Substitutions in a nanobody against a VapC family toxin

The target was a VapC family toxin from a type II toxin-antitoxin system of Acidobacteriota.

Target sequence: MEKIIVDSSVAVKWFVIETDSIKAKQVLLEYKQGLWEFLAPDLIYAEYGNIIWKKQVFQGFDANDANSAIKDFQNIQFTMTPARSVFKEAFQIAVKYKRTFYDSLYLALSVRENCRFVTAGERFYNSVRADFPNIILLSNWQ

Starting nanobody sequence: QVQLVETGGGLVQPGGSLRLSCTASGFSMGPNLMTWYRQAPGKQRELVAVIGHSKESPNYTDSVRGRFTISRDNTKNMVYLQMNSLKPEDTAVYYCNVDFFASWGQGTQVTVSS

The predicted pose of the binder on its target:
Amino acid sequence: MEKIIVDSSVAVKWFVIETDSIKAKQVLLEYKQGLWEFLAPDLIYAEYGNIIWKKQVFQGFDANDANSAIKDFQNIQFTMTPARSVFKEAFQIAVKYKRTFYDSLYLALSVRENCRFVTAGERFYNSVRADFPNIILLSNWQ
Amino acid sequence: QVQLVETGGGLVQPGGSLRLSCTASGFSMGPNLMTWYRQAPGKQRELVAVIGHSKESPNYTDSVRGRFTISRDNTKNMVYLQMNSLKPEDTAVYYCNVDFFASWGQGTQVTVSS
Repeated sequence: MEKIIVDSSVAVKWFVIETDSIKAKQVLLEYKQGLWEFLAPDLIYAEYGNIIWKKQVFQGFDANDANSAIKDFQNIQFTMTPARSVFKEAFQIAVKYKRTFYDSLYLALSVRENCRFVTAGERFYNSVRADFPNIILLSNWQ
Repeated sequence: QVQLVETGGGLVQPGGSLRLSCTASGFSMGPNLMTWYRQAPGKQRELVAVIGHSKESPNYTDSVRGRFTISRDNTKNMVYLQMNSLKPEDTAVYYCNVDFFASWGQGTQVTVSS
């Protein structure tokens, strides 16, 4: 079982049909088959909840579908890392590449754990990919 | 307890059509995303199509887009895969499943050969 990091942009595509949901669900299938241990900063629950909340409140997402997406995400077993433990590294990444601290927490964790980080965030990916070969854009997932 | 039974596979010539059915028991299909998968000999299982619980458009892997159509009938607790313009590379065992983990069914064999 190998370690992999996914962020909320990937996790949302598991339970809300969006662009690249097939790729995201392939990662989930591999997890269910025992190939991956999912790692994430503890922030991922707050981010996921907020994304689903915005979809329901501002984008017309059905309330029953939102409740299902919340319930289904809780069934995923993450090995969670406190943000405090990668706090300094994430700040250095965010400043250097001019990206959010939140996205930088995931990358900082991938560097510490020396494992792949899969994201659907194209702008973040493009900003850091030259220096961080472990970041993978979801649309390129094989 | 949760059970998924796939039917409708068979041998068909290139360009032909098949309609697969998946019957779910032990849970209500209504609140769940339903997915068709396939596994060709010597290959890993791959996603083919996913359908949501409401008005969201279904999503398809690139190799089947425009040829396959996923649909569901929640009153019968069934999901379907209409496969048109079949090609030899579509040869596989086809499975359905839910977003939450469930045991795999036996699947249904689709063979496209002249």

The site combined helical surfaces with a loop running from I17 to D20. It offered hydrophobic side chains (F15, I17, I22, L29), two lysines (K25, K32) and an acidic patch (D65, D72). Residues are numbered sequentially along each chain, without an antibody numbering scheme.

All structures and outcomes here were computed, and binding was never measured. In each round, a script made substitutions in the best design so far, called the reference.

Round 1. Changing N to D at position 59, in CDR2, raised predicted affinity. The asparagine had rested against target I17 and I22, whereas the aspartate kept the I22 contact and hydrogen-bonded to that residue's backbone. I22 lies near the start of a helix, where exposed backbone NH groups probably suited a negative charge. D59 was carried forward.

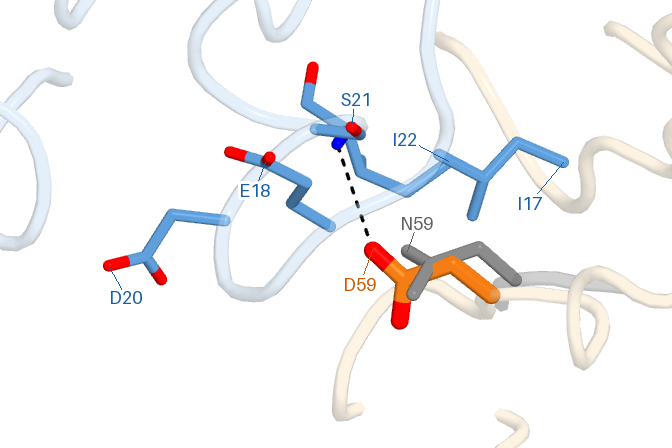
N to D at position 59, with the old side chain gray, the new one orange, and target I17, E18, D20, S21 and I22 blue. Each close-up shows one of several predicted models, with close polar atoms joined by dashes; the text follows the consensus of the predictions, so the two can differ.

Round 2. With T to Y at position 35, in CDR1, predicted binding was weaker. The threonine had only grazed target K25. The tyrosine lay against that lysine and hydrogen-bonded to it, but binder V50 lost its own contact with K25, suggesting that the ring disturbed existing packing. T35 stayed.

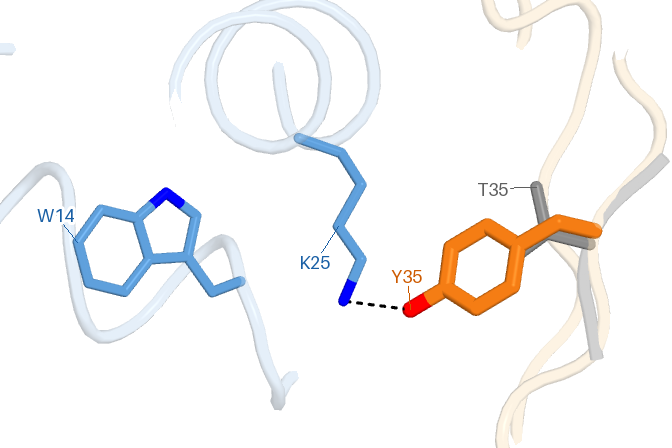
T to Y at position 35, beside target W14 and K25.

Round 3. P to T at position 58, in CDR2, was favored by the calculation. Neither residue did more than brush target I17. Elsewhere, binder S57 gained contact with target I17, binder D59 reached target S21, and the backbone of binder D99 hydrogen-bonded to target K32. Removing the rigid proline may have let its neighbors settle closer. T58 joined the reference.

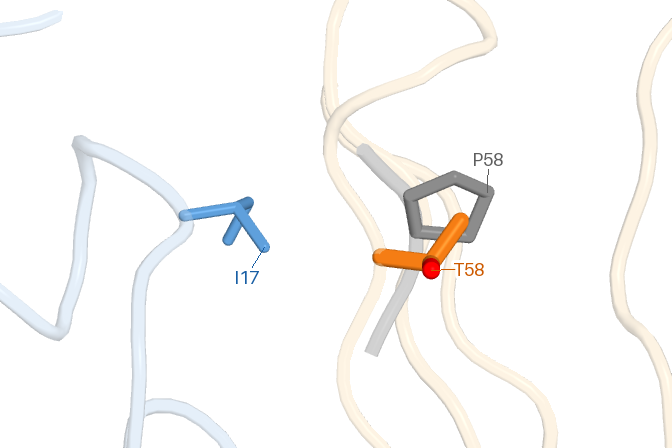
P to T at position 58, near target I17.

Round 4. Substituting S to Y at position 57, in CDR2, weakened the modelled interaction. Both side chains sat against target I17, so the larger one found no new partner, and the contacts did not explain the decline. S57 was retained.

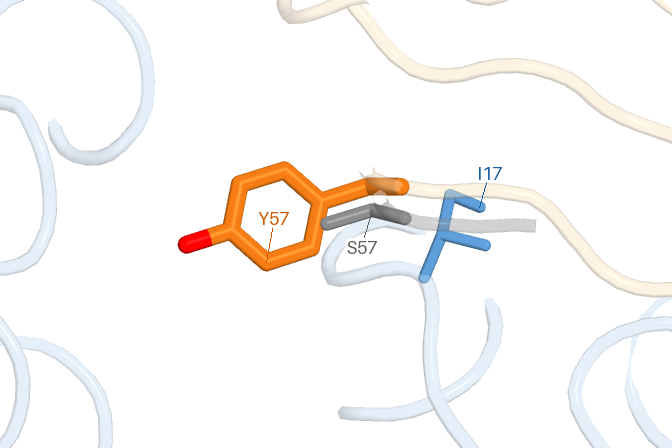
S to Y at position 57, with target I17.

Round 5. Two CDR2 substitutions, I to G at position 51 and D to K at position 59, made predicted affinity far lower. In the reference, I51 had scarcely reached target I17, while D59 had hydrogen-bonded to the backbone of target D20, S21 and I22. The variant could not be placed reliably on the target. Lysine may have been unsuited to the helix start, or glycine may have loosened CDR2, but the effects could not be separated. Both were discarded.

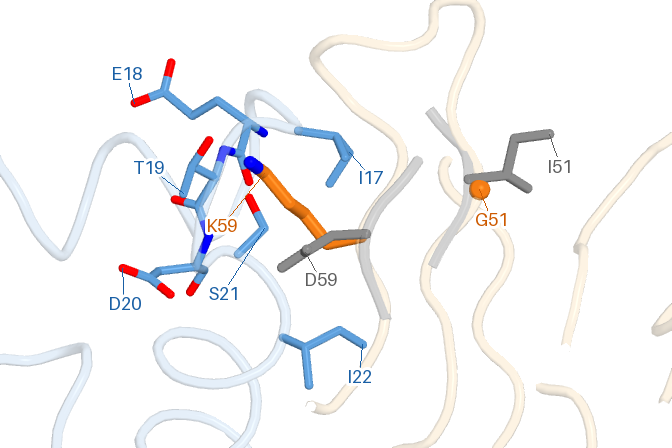
I to G at position 51 and D to K at position 59, overlaid on the earlier design's pose beside target residues I17 to I22.

Round 6. V to Y at position 50, in CDR2, was strongly disfavored by the calculation. The tyrosine kept valine's contacts with target I17, I22 and K25 and added a hydrogen bond to S21. However, binder D59 lost its bonds to the backbone of target S21 and I22. The bulky ring seemed to displace a more valuable interaction than it supplied, and V50 remained.

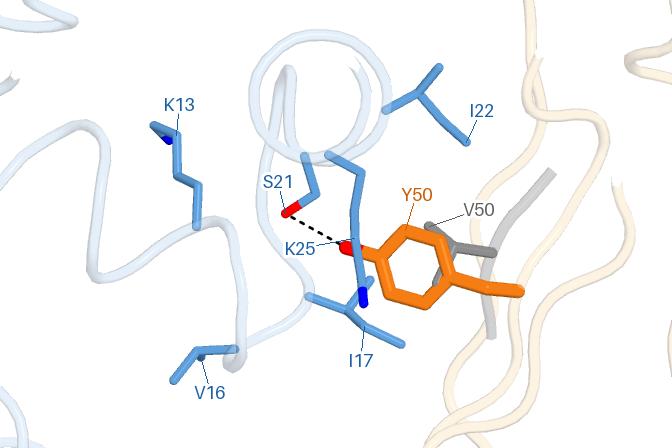
V to Y at position 50, among target I17, S21, I22 and K25.

Round 7. Pairing L to I at position 33 with T to R at position 35, both in CDR1, gave much weaker predicted binding. L33 had lain against target F15 and I17, and T35 at the fringe of target K25. No dependable binding arrangement emerged for the variant. An arginine near that lysine could have caused crowding or repulsion, though this round isolated neither substitution. The reference was unchanged.

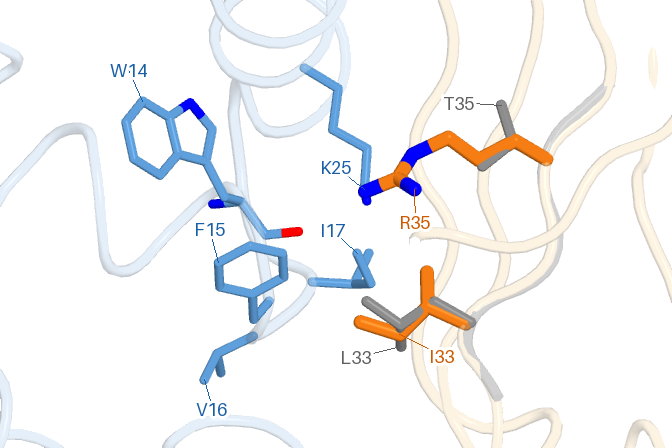
L to I at position 33 and T to R at position 35, superimposed on the earlier design's pose near target F15, I17 and K25.

Round 8. The modelled interaction got weaker with L to I at position 33 plus D to L at position 59. I33 preserved the contacts with target F15 and I17. L59 touched target I17, S21 and I22, but its hydrocarbon side chain could not replace aspartate's hydrogen bonds. That loss was the likelier cause, although binder F100 also parted from target N75. Neither substitution was kept.

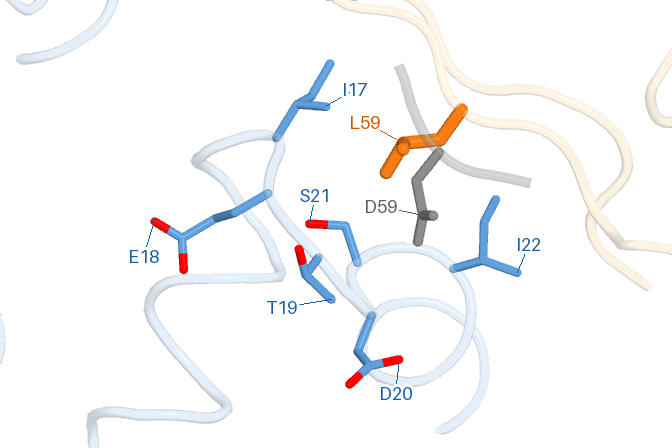
D to L at position 59, alongside target residues I17 to I22.

Round 9. After H to R at position 53, in CDR2, predicted binding was stronger. The histidine had hydrogen-bonded to target D65. The arginine lay along target D65 and S68, hydrogen-bonded to the F15 backbone and formed a salt bridge with D72. Its length and positive charge appeared to suit the acidic patch. Binder D99 also exchanged its backbone hydrogen bond to target K32 for a salt bridge. R53 entered the reference.

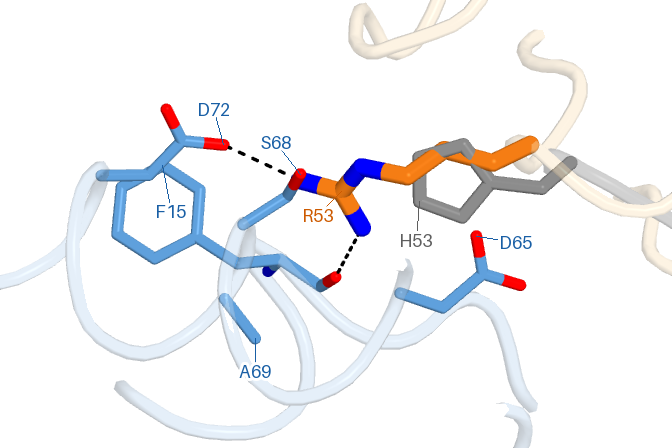
H to R at position 53, with target F15, D65, S68, A69 and D72.

Round 10. D to G at position 99, in CDR3, sharply lowered predicted affinity. The aspartate had formed salt bridges with target K25 and K32, while glycine made no lasting contact. Binder Y37 also lost its contact with target L29. Leaving the lysines without their acidic partner was a plausible cause, perhaps compounded by a more flexible loop. D99 stayed.

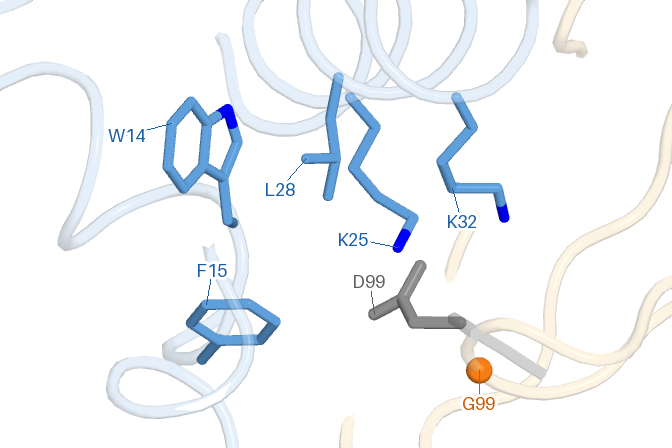
D to G at position 99, near target F15, K25, L28 and K32.

Round 11. The substitution D to Y at position 59 left the modelled interaction much weaker. Hydrogen bonds to the backbone of target D20, S21 and I22 gave way to bonds with the backbone of I17 and E18. In CDR3, D99 lost its salt bridge to target K32, and F100 separated from target F15 and K32. Bonding to the loop was apparently a poor replacement for a compact carboxylate at the helix start. D59 was retained.

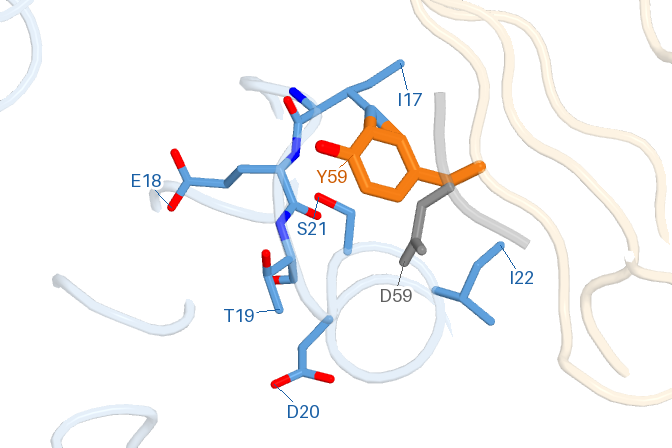
D to Y at position 59, beside target residues I17 to I22.

Round 12. With I to D at position 51, predicted affinity was lower. Both residues were only marginally in contact with target I17, yet binder D59 lost its bond to the target D20 backbone, and binder F100 lost contact with target F15 and K32. The effect was probably indirect, with isoleucine supporting the nanobody's own fold in a way that a charged residue could not. I51 remained.

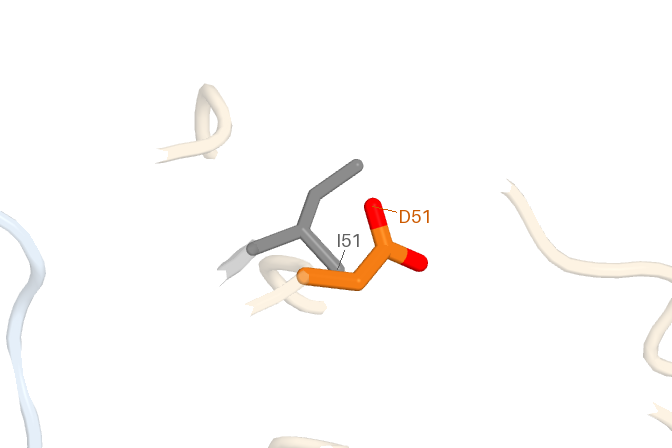
I to D at position 51, with no target residue close enough to be drawn.

Round 13. Together, L to I at position 33 and K to G at position 55 strengthened the modelled interaction. I33 met target F15 and I17 as leucine had, and position 55, in CDR2, had no persistent target contact before or after. Binder E56 came near the like-charged target D65, which would not ordinarily help. The contacts therefore left the gain unexplained, and neither substitution could be credited alone. Both were carried forward.

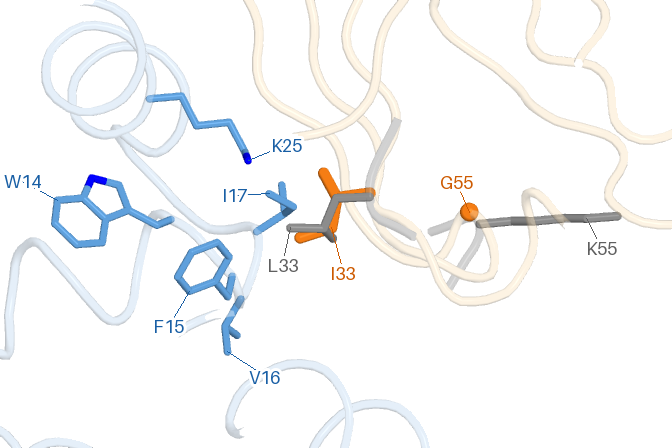
L to I at position 33 and K to G at position 55, with target W14, F15, V16, I17 and K25.

Round 14. I to P at position 33 left predicted binding essentially unchanged. Proline kept the contact with target I17 but lost F15. New contacts from binder D59 to target D20 and from binder D99 to target L28 may have compensated. The reference kept I33.

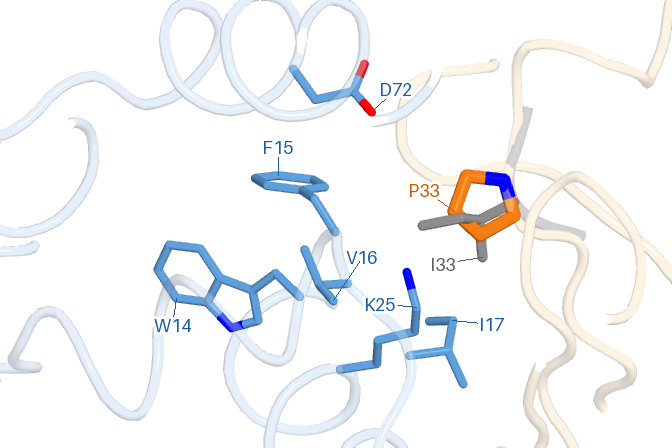
I to P at position 33, near target F15, I17, K25 and D72.

Round 15. R to D at position 53 was heavily disfavored by the calculation. The salt bridge to target D72 and the bond to the F15 backbone disappeared, and the aspartate sat close to target D65, where repulsion was likely. Binder S57 also lost its hydrogen bond to the target I17 backbone. R53 was kept.

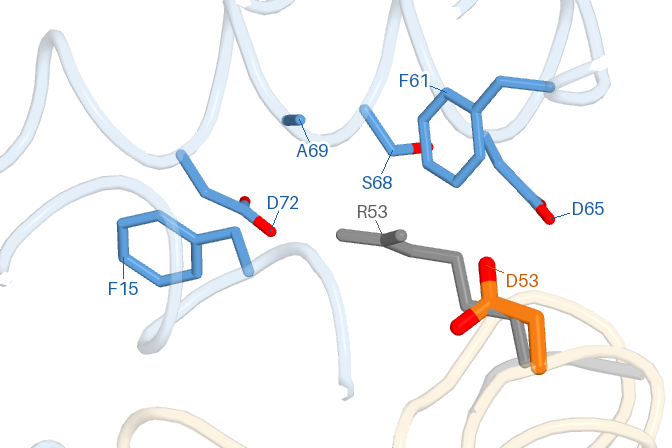
R to D at position 53, among target F15, D65, S68 and D72.

The best design overall came from round 13 and carried I33, R53, G55, T58 and D59. Its interface was modelled with confidence, and its predicted binding was far stronger than that of the starting nanobody.

Final sequence: QVQLVETGGGLVQPGGSLRLSCTASGFSMGPNIMTWYRQAPGKQRELVAVIGRSGESTDYTDSVRGRFTISRDNTKNMVYLQMNSLKPEDTAVYYCNVDFFASWGQGTQVTVSS

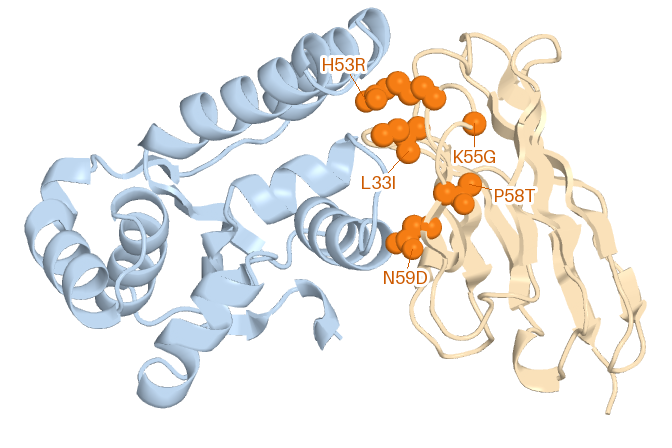
The final complex, with the target pale blue, the binder pale orange and side chains that differ from the start as orange spheres.

Against this target, the predictions favored three charged anchors on the binder: aspartate at 59 for the backbone of target D20 to I22, arginine at 53 for the acidic patch around target D72, and aspartate at 99 for target K25 and, in some models, K32. Hydrophobic packing surrounded them. Binder I33 and V50 between them covered target F15, I17 and I22. Binder Y37 and L47 met target L29, and binder F100 met target F15, N75 and I76, although these three binder positions were never varied.

In supporting roles, the predictions favored isoleucine at 51, threonine over proline at 58, and I33 together with G55. They argued against tyrosine at 35, 50, 57 or 59, aspartate at 51 or 53, and giving up either acidic anchor. A bulky side chain that added a hydrogen bond was repeatedly disfavored when established contacts were lost in exchange.